Interviewer: A phenylalanine sits amid helical, largely acidic surroundings on our target, a DUF2508 domain-containing protein from Syntrophomonas.

The target sequence is: MKICATIWDWACNYLVLKEDDESKKEVSLEDMLQDAHREVQEAENLFARVEDEEMIDYAILNLQAAEKRYNYLLKIMKEQGKAEESLES

The starting nanobody, numbered sequentially along its chain, is: DVQLQASGGGSVQAGGSLRLSCVASQNIYSMTTLGWYRQVPGSQRERVALISSRVVSYAGSVEGRFTISRDNAKNSIYLQMNNLKPEDSAVYYCRADLYGTYWGQGTQVTVSS

Predicted structure:
């Protein structure tokens, strides 16, 4: 019975089966989430400091985009954590 | 659609205070940005205060005198306006962003010297 063929083939390939090409660098979901969080903080700083009327609408849209990316990655990270817990049990 | 109903405007003397309220027809904690703009006749609407989930932003002319807040349980945002000046006289509009930008009808604020 193949453990890796059930639900999370990419997780099995990454975690159980060693990466088959060390020349490839994977950007972890945690790294992407950290970058997205930093981008939210930068967008918040712009939002708080903007004075130029034309830049206010940009600041609003920029913050919305950064928050949506962060929230999406956070959701994916939680779903991946549940799948990994199911494999361990 | 989101409907926004602003209230609390009126006439006050310079130095006075007013509190504006804006009630949304939908749940506001799903909205990304809420706030207040104002407009005098012949000019474009200008930002007074904006609030996101964690951050507030004020126009320089009102910083230290005005405070924006949100009450998600009441689907409301507020603008506390202290130390009012004649140049604060305008129609005040609430703004919300959810699938687009929505505006209230406005409430008049008049500050006499």
């Amino acid at each position: 019975m193949k453990i890796c063929a059930t639900i999370w083939d990419w997780a099995c390939n990454y975690l159980v089966l060693k990466e088959d090409d060390e020349s490839k660098k994977e950007v972890s979901l945690e790294d992407m989430l950290q970058d997205a969080h930093r981008e939210v903080q930068e967008a918040e700083n712009l939002f708080a400091r903007v004075e130029d009327e034309e830049m206010i609408d940009y600041a609003i849209l920029n913050l919305q985009a950064a928050e949506k990316r962060y929230n999406y990655l956070l959701k994916i990270m939680k779903e991946q954590g549940k799948a990994e817990e199911s494999l361990e049990s | 659609d989101v409907q926004l109903q602003a209230s609390g405007g009126g006439s006050v003397q310079a130095g006075g205070s007013l509190r504006l309220s804006c009630v949304a027809s939908q749940n506001i904690y799903s909205m990304t940005t809420l706030g207040w703009y104002r407009q005098v006749p012949g000019s474009q609407r200008e930002r007074v205060a904006l609030i996101s989930s964690r951050v507030v932003s004020y126009a320089g002319s009102v910083e230290g005198r005005f405070t924006i807040s949100r009450d998600n349980a009441k689907n409301s945002i507020y603008l506390q306006m202290n130390n009012l000046k004649p140049e604060d006289s305008a129609v005040y509009y609430c703004r919300a962003d959810l699938y687009g930008t929505y505006w209230g009808q406005g409430t008049q604020v008049t500050v006499s010297s």

How do they meet?

Designer: The target's Phe47 lies against the binder's Thr33 in CDR1 and Leu50, Ser52, Val55 and Ser57 in CDR2. The binder's Arg47, Arg54 and Arg95 pair with the target's Glu51, Glu44 and Asp57, respectively. All structures and outcomes here come from computed predictions, not measurements.

Interviewer: Take the binder's serine 52 to leucine. The serine touches the target's Phe47. Does this undermine the starting design?

Designer: No, it is predicted to build on it. Leucine reaches the target's Phe47, Ile60, Leu63 and Gln64, probably covering a greasy patch that serine is too small to fill. Some contacts disappear, including the binder's Arg95 salt bridge, but Leu52 is carried forward.

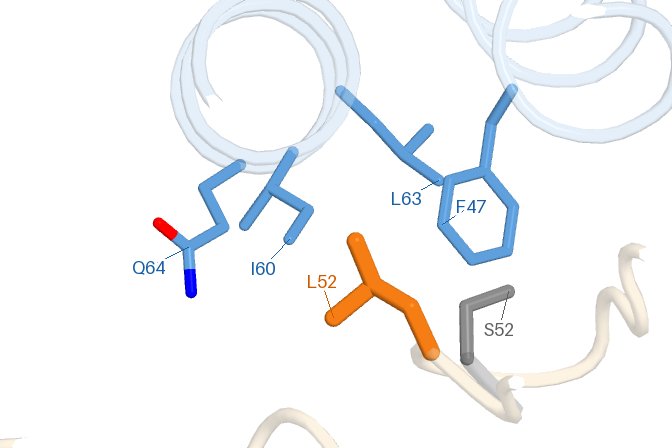
Serine 52 to leucine beside Phe47, Ile60, Leu63 and Gln64, with the old side chain gray, the new one orange and target residues blue. Each close-up shows one of several predicted models, with close polar atoms joined by dashes; the text follows the consensus of the predictions, so the two can differ.

Interviewer: Next come leucine 52 to methionine, serine 53 to lysine and tyrosine 58 to serine. Leu52 covers that patch, Ser53 hydrogen-bonds to the target's Glu67, and Tyr58 grazes its Glu51. Harmful or helpful?

Designer: Harmful, the predictions suggest. Lysine forms a salt bridge with Glu67, but methionine misses Gln64 and Ser58 has no stable contact. The new charge pair may not repay those losses, though no substitution is isolated.

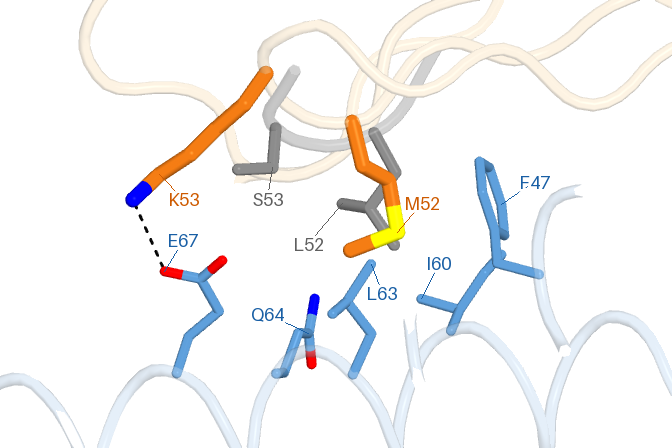
Leucine 52 to methionine and serine 53 to lysine, with the target's Phe47, Ile60, Leu63, Gln64 and Glu67.

Interviewer: What is the expected effect of threonine 32 to leucine with arginine 95 to serine, in CDR3? Thr32 now only brushes the target's Gln64, and Arg95 its Asp57 and Ile60.

Designer: Binding is expected to diminish greatly, and no reliable pose emerges. Such light contacts don't explain so large a drop.

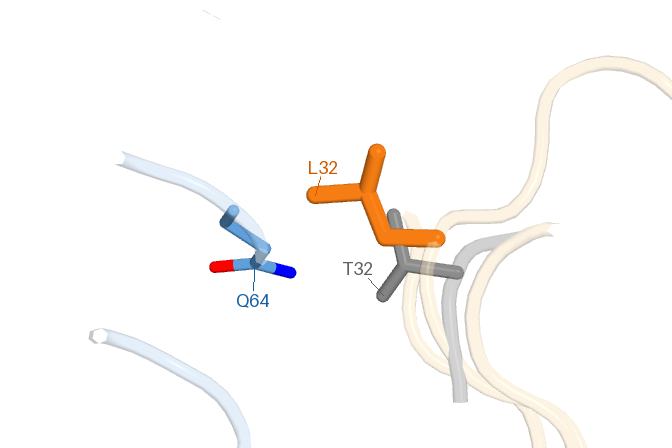
Threonine 32 to leucine near the target's Gln64.

Interviewer: Is threonine 32 to serine with serine 53 to tryptophan bad news? The originals skim the target's Gln64 and hydrogen-bond to its Glu67, respectively.

Designer: Yes, bad news for predicted binding. Ser32 still skims Gln64, while tryptophan rests on the target's Leu63, Gln64 and Glu67 without the hydrogen bond. That polar edge may suit a small hydroxyl better than a bulky ring.

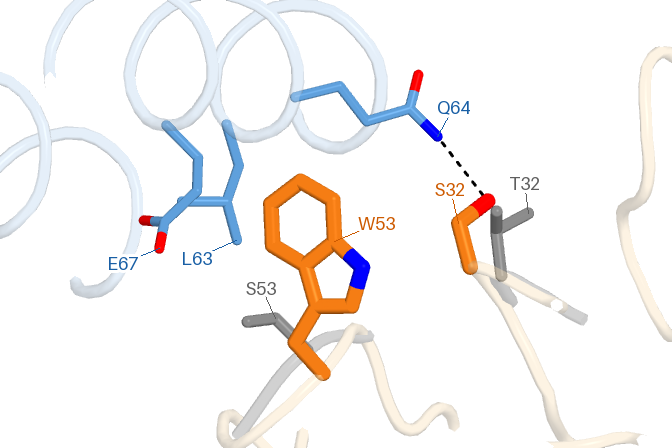
Serine 53 to tryptophan and threonine 32 to serine, with the target's Leu63, Gln64 and Glu67.

Interviewer: Does arginine 95 to phenylalanine alone, replacing that light touch on the target's Asp57 and Ile60, make association less stable?

Designer: Yes, less stable in the model. The ring finds no lasting partner, and the binder's Arg47 loses its salt bridge to the target's Glu51. A positive charge probably helps near this acidic surface even without close pairing.

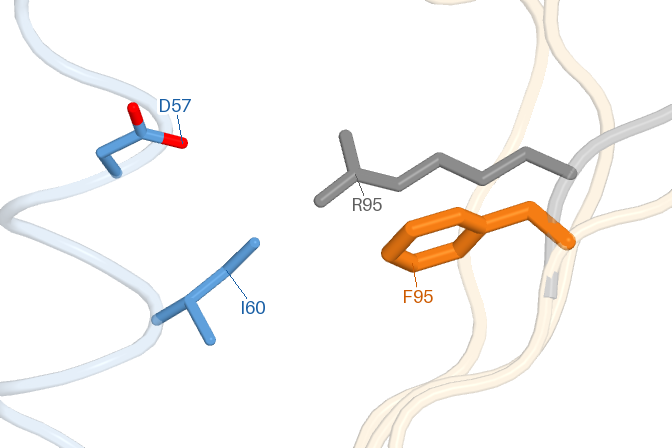
Arginine 95 to phenylalanine near the target's Asp57 and Ile60.

Interviewer: Consider leucine 52 to phenylalanine with valine 56 to methionine. Leu52 covers the greasy patch, and Val56 grazes the target's Phe47 and Ala48. Does this undermine the best design so far?

Designer: Yes, it is predicted to undermine it severely. Phenylalanine keeps leucine's partners and adds the target's Glu67, while Met56 remains peripheral. The contacts alone don't explain this, though the ring may be too bulky.

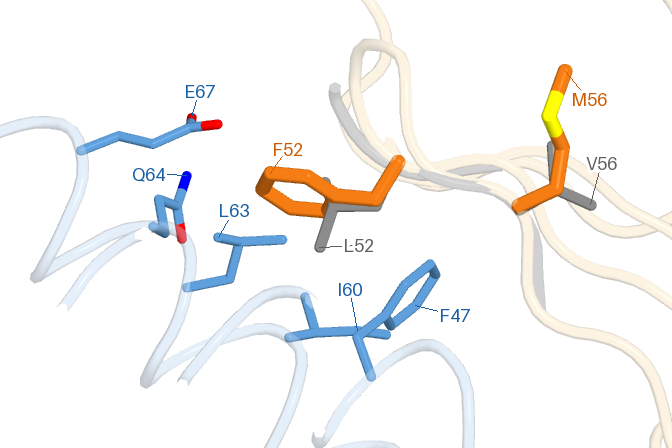
Leucine 52 to phenylalanine and valine 56 to methionine, with the target's Phe47, Ile60, Leu63, Gln64 and Glu67.

Interviewer: How about serine 57 to asparagine with alanine 59 to lysine? Ser57 hydrogen-bonds to the target's Phe47 backbone and packs against Phe47 and Ala48; Ala59 hardly reaches its Glu51. Harmful or helpful?

Designer: Helpful, by prediction, and both stay. Asparagine hydrogen-bonds to the backbones of the target's Phe47 and Val50, its amide plausibly bridging helix and loop. Lys59 has no steady partner, though its charge could contribute. The binder's Met31 gains a backbone hydrogen bond to the target's Gln64. Its Arg47 trades the target's Val50 backbone for Glu51's, and shifts its salt bridge from Glu51 to Glu53.

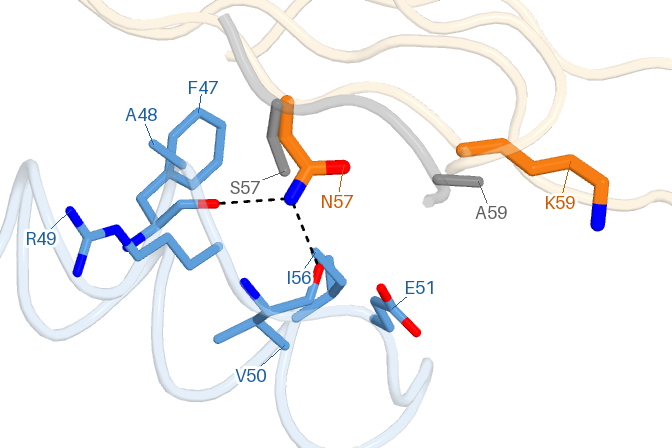
Serine 57 to asparagine and alanine 59 to lysine, with the target's Phe47, Ala48, Val50 and Glu51.

Interviewer: What should we expect from serine 53 to histidine with asparagine 57 to isoleucine? The originals hydrogen-bond to the target's Glu67 and backbone, respectively.

Designer: Much weaker predicted binding, with no trustworthy pose. Isoleucine's side chain cannot hydrogen-bond, a likely cost, but histidine may share the blame.

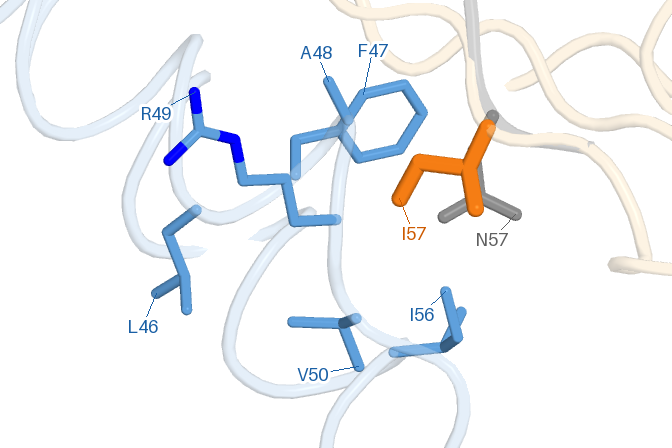
Asparagine 57 to isoleucine, overlaid on the earlier design's pose near the target's Phe47, Ala48 and Val50.

Interviewer: Is asparagine 57 to leucine by itself, at that same backbone contact, bad news?

Designer: Yes, very bad news in the prediction, which settles on no convincing arrangement. Leucine is close to asparagine in size, so the missing polar group is the likely cause.

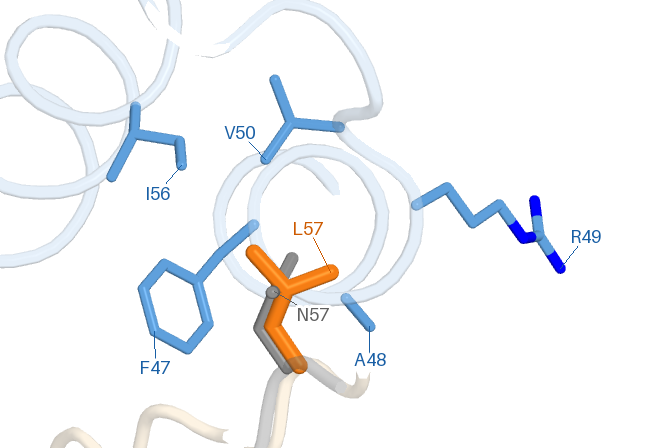
Asparagine 57 to leucine near the target's Phe47, Ala48 and Val50.

Interviewer: Now threonine 33 to valine, valine 55 to tyrosine and asparagine 57 to aspartate. Thr33 touches the target's Ile60 and hydrogen-bonds to its Gln64, Val55 rests on its Glu44, Phe47 and Ala48, and Asn57 holds its backbone. Is association less stable?

Designer: Yes, far less stable as modelled, and the pose is uncertain. Aspartate cannot donate hydrogen bonds as asparagine does, and brings negative charge to an acidic target. Tyrosine might also crowd the helix; the effects can't be separated.

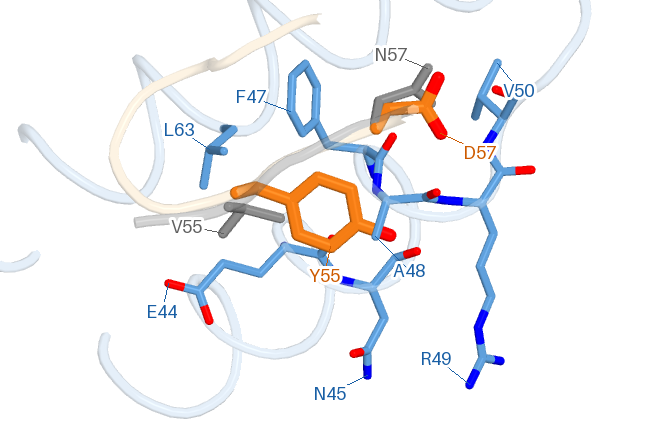
Valine 55 to tyrosine and asparagine 57 to aspartate, overlaid on the earlier pose near the target's Glu44, Phe47, Ala48 and Val50.

Interviewer: Does valine 56 to phenylalanine with asparagine 57 to leucine undermine the best design so far? Val56 skims the target's Phe47 and Ala48, beside Asn57's backbone bonds.

Designer: Yes, heavily, according to the prediction, with no dependable pose. Leu57 alone does the same, so this says little about Phe56.

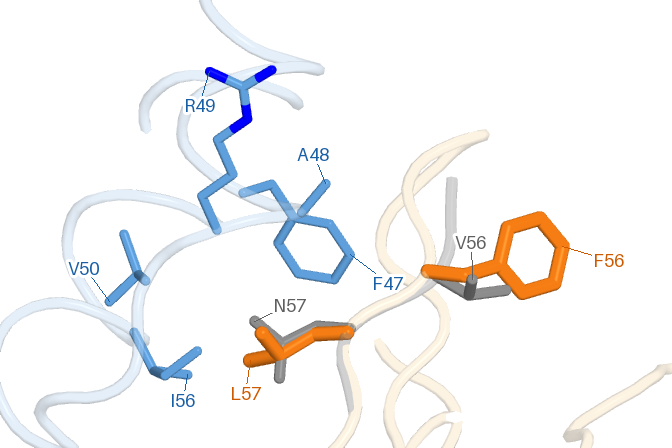
Asparagine 57 to leucine and valine 56 to phenylalanine, overlaid on the earlier pose near the target's Phe47, Ala48 and Val50.

Interviewer: And isoleucine 51 to methionine with asparagine 57 to tyrosine? Ile51 scarcely meets the target's Phe47, whose backbone Asn57 holds. Harmful or helpful?

Designer: Very harmful, it appears from the model, which cannot place the binder reliably. Tyrosine's hydroxyl probably sits too far out to replace the amide, although methionine's part is unknown.

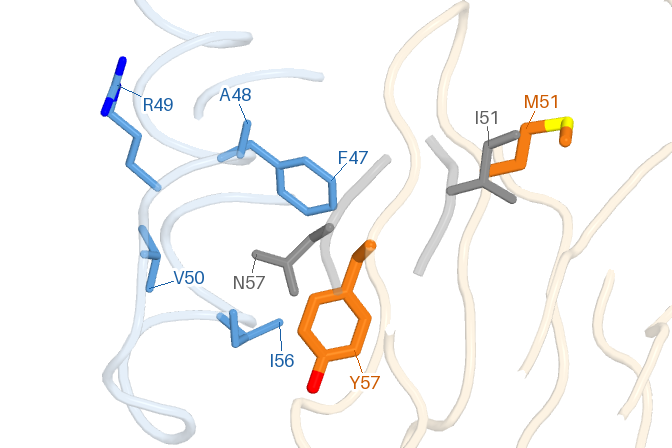
Asparagine 57 to tyrosine and isoleucine 51 to methionine, near the target's Phe47, Ala48 and Val50.

Interviewer: What is expected of serine 30 to leucine, threonine 33 to valine and valine 56 to leucine? Ser30 has no steady contact, Thr33 meets the target's Ile60 and Gln64, and Val56 brushes its Phe47 and Ala48.

Designer: They are expected to enhance binding, and all are kept. Val33 stays on Ile60, a sensible hydrophobic match, though both its bond to Gln64 and that of the binder's Met31 vanish. The leucines add no contacts. The binder's Arg47 regains the target's Val50 backbone and Glu51 salt bridge, and bonds to Glu53 through its own backbone. That may explain the gain, but no single substitution earns the credit.

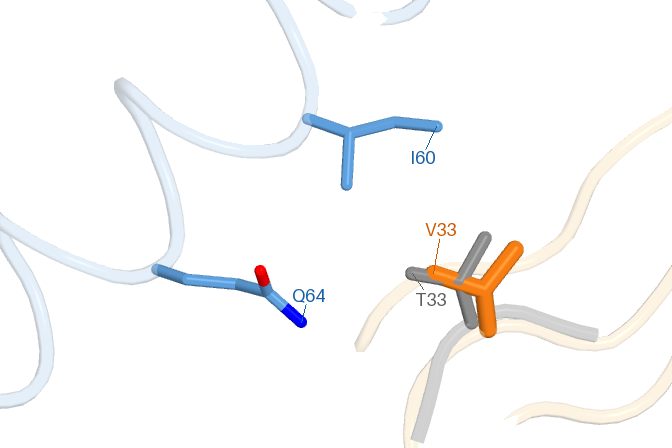
Threonine 33 to valine beside the target's Ile60 and Gln64.

Interviewer: Is leucine 50 to glutamine bad news? The leucine lies against the target's Phe47.

Designer: Yes, predicted binding falls sharply, leaving no credible pose. A polar amide is probably a poor cover for that aromatic ring.

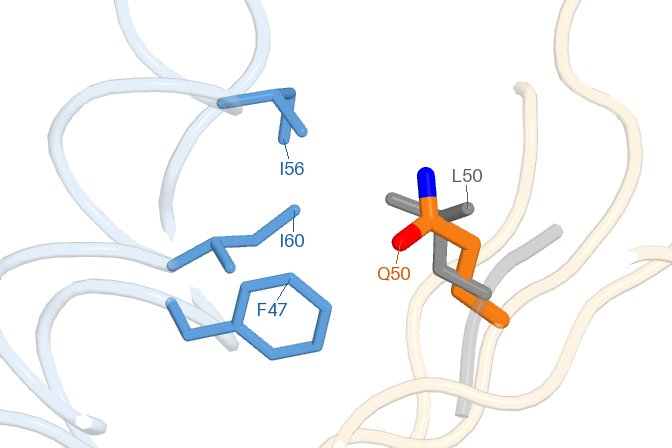
Leucine 50 to glutamine near the target's Phe47, Ile56 and Ile60.

Interviewer: Does leucine 50 to valine with asparagine 57 to tryptophan make association less stable? Both originals contact the target's Phe47, and Asn57 also bonds to its Val50.

Designer: Yes, much less stable by computation, with the placement unresolved. Valine may fall short of the ring, and tryptophan may be too large to approach the backbone. Either could suffice.

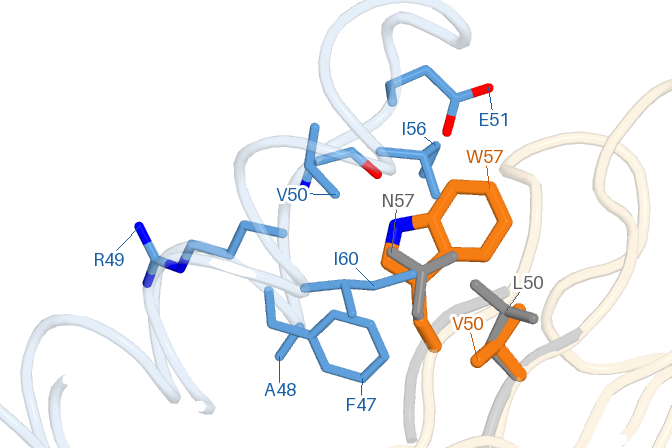
Asparagine 57 to tryptophan and leucine 50 to valine, overlaid on the earlier pose near the target's Phe47, Val50, Ile56 and Ile60.

Interviewer: Take tyrosine 29 to serine with arginine 54 to glycine. Tyr29 has no stable partner, and Arg54 forms a salt bridge with the target's Glu44. Does this undermine the best design so far?

Designer: No, it is predicted to improve on it, and both are retained. Neither new residue holds the target, so contacts don't explain the gain. Glycine might let CDR2 turn more easily.

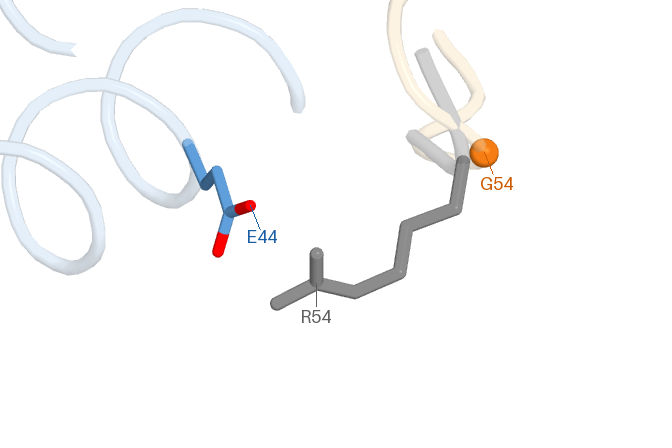
Arginine 54 to glycine near the target's Glu44.

Interviewer: Which design is best overall?

Designer: That one, with a confidently modelled interface and far better predicted binding than the start. It carries Ser29, Leu30, Val33, Leu52, Gly54, Leu56, Asn57 and Lys59.

Its sequence is: DVQLQASGGGSVQAGGSLRLSCVASQNISLMTVLGWYRQVPGSQRERVALILSGVLNYKGSVEGRFTISRDNAKNSIYLQMNNLKPEDSAVYYCRADLYGTYWGQGTQVTVSS

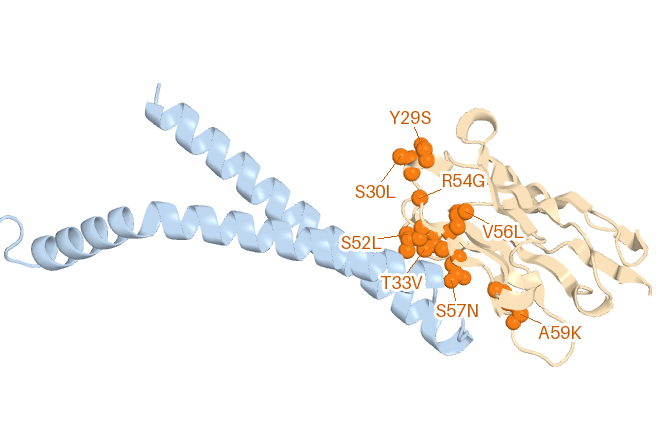
The final complex, with the target pale blue, the binder pale orange and side chains that differ from the start as orange spheres.

Interviewer: What does this target want from a binder?

Designer: The predictions favor medium-sized hydrophobic side chains over the target's Phe47, Ile60 and Leu63, supplied by the binder's Leu50, Leu52, Val55 and Val33. Around them, they favor a compact hydrogen-bond donor, Asn57, against the target's Phe47 and Val50 backbone, a small hydroxyl, Ser53, facing its Glu67, and a positive Arg47 at its Glu51 and Glu53. They also favor keeping the binder's Arg95, whereas the salt bridge to the target's Glu44 seems dispensable.

They disfavor glutamine at binder position 50 and leucine at 57. Less certainly, since those substitutions come in combination, they disfavor large rings at 52, 53 or 55, and other hydrophobic, aromatic or acidic residues at 57.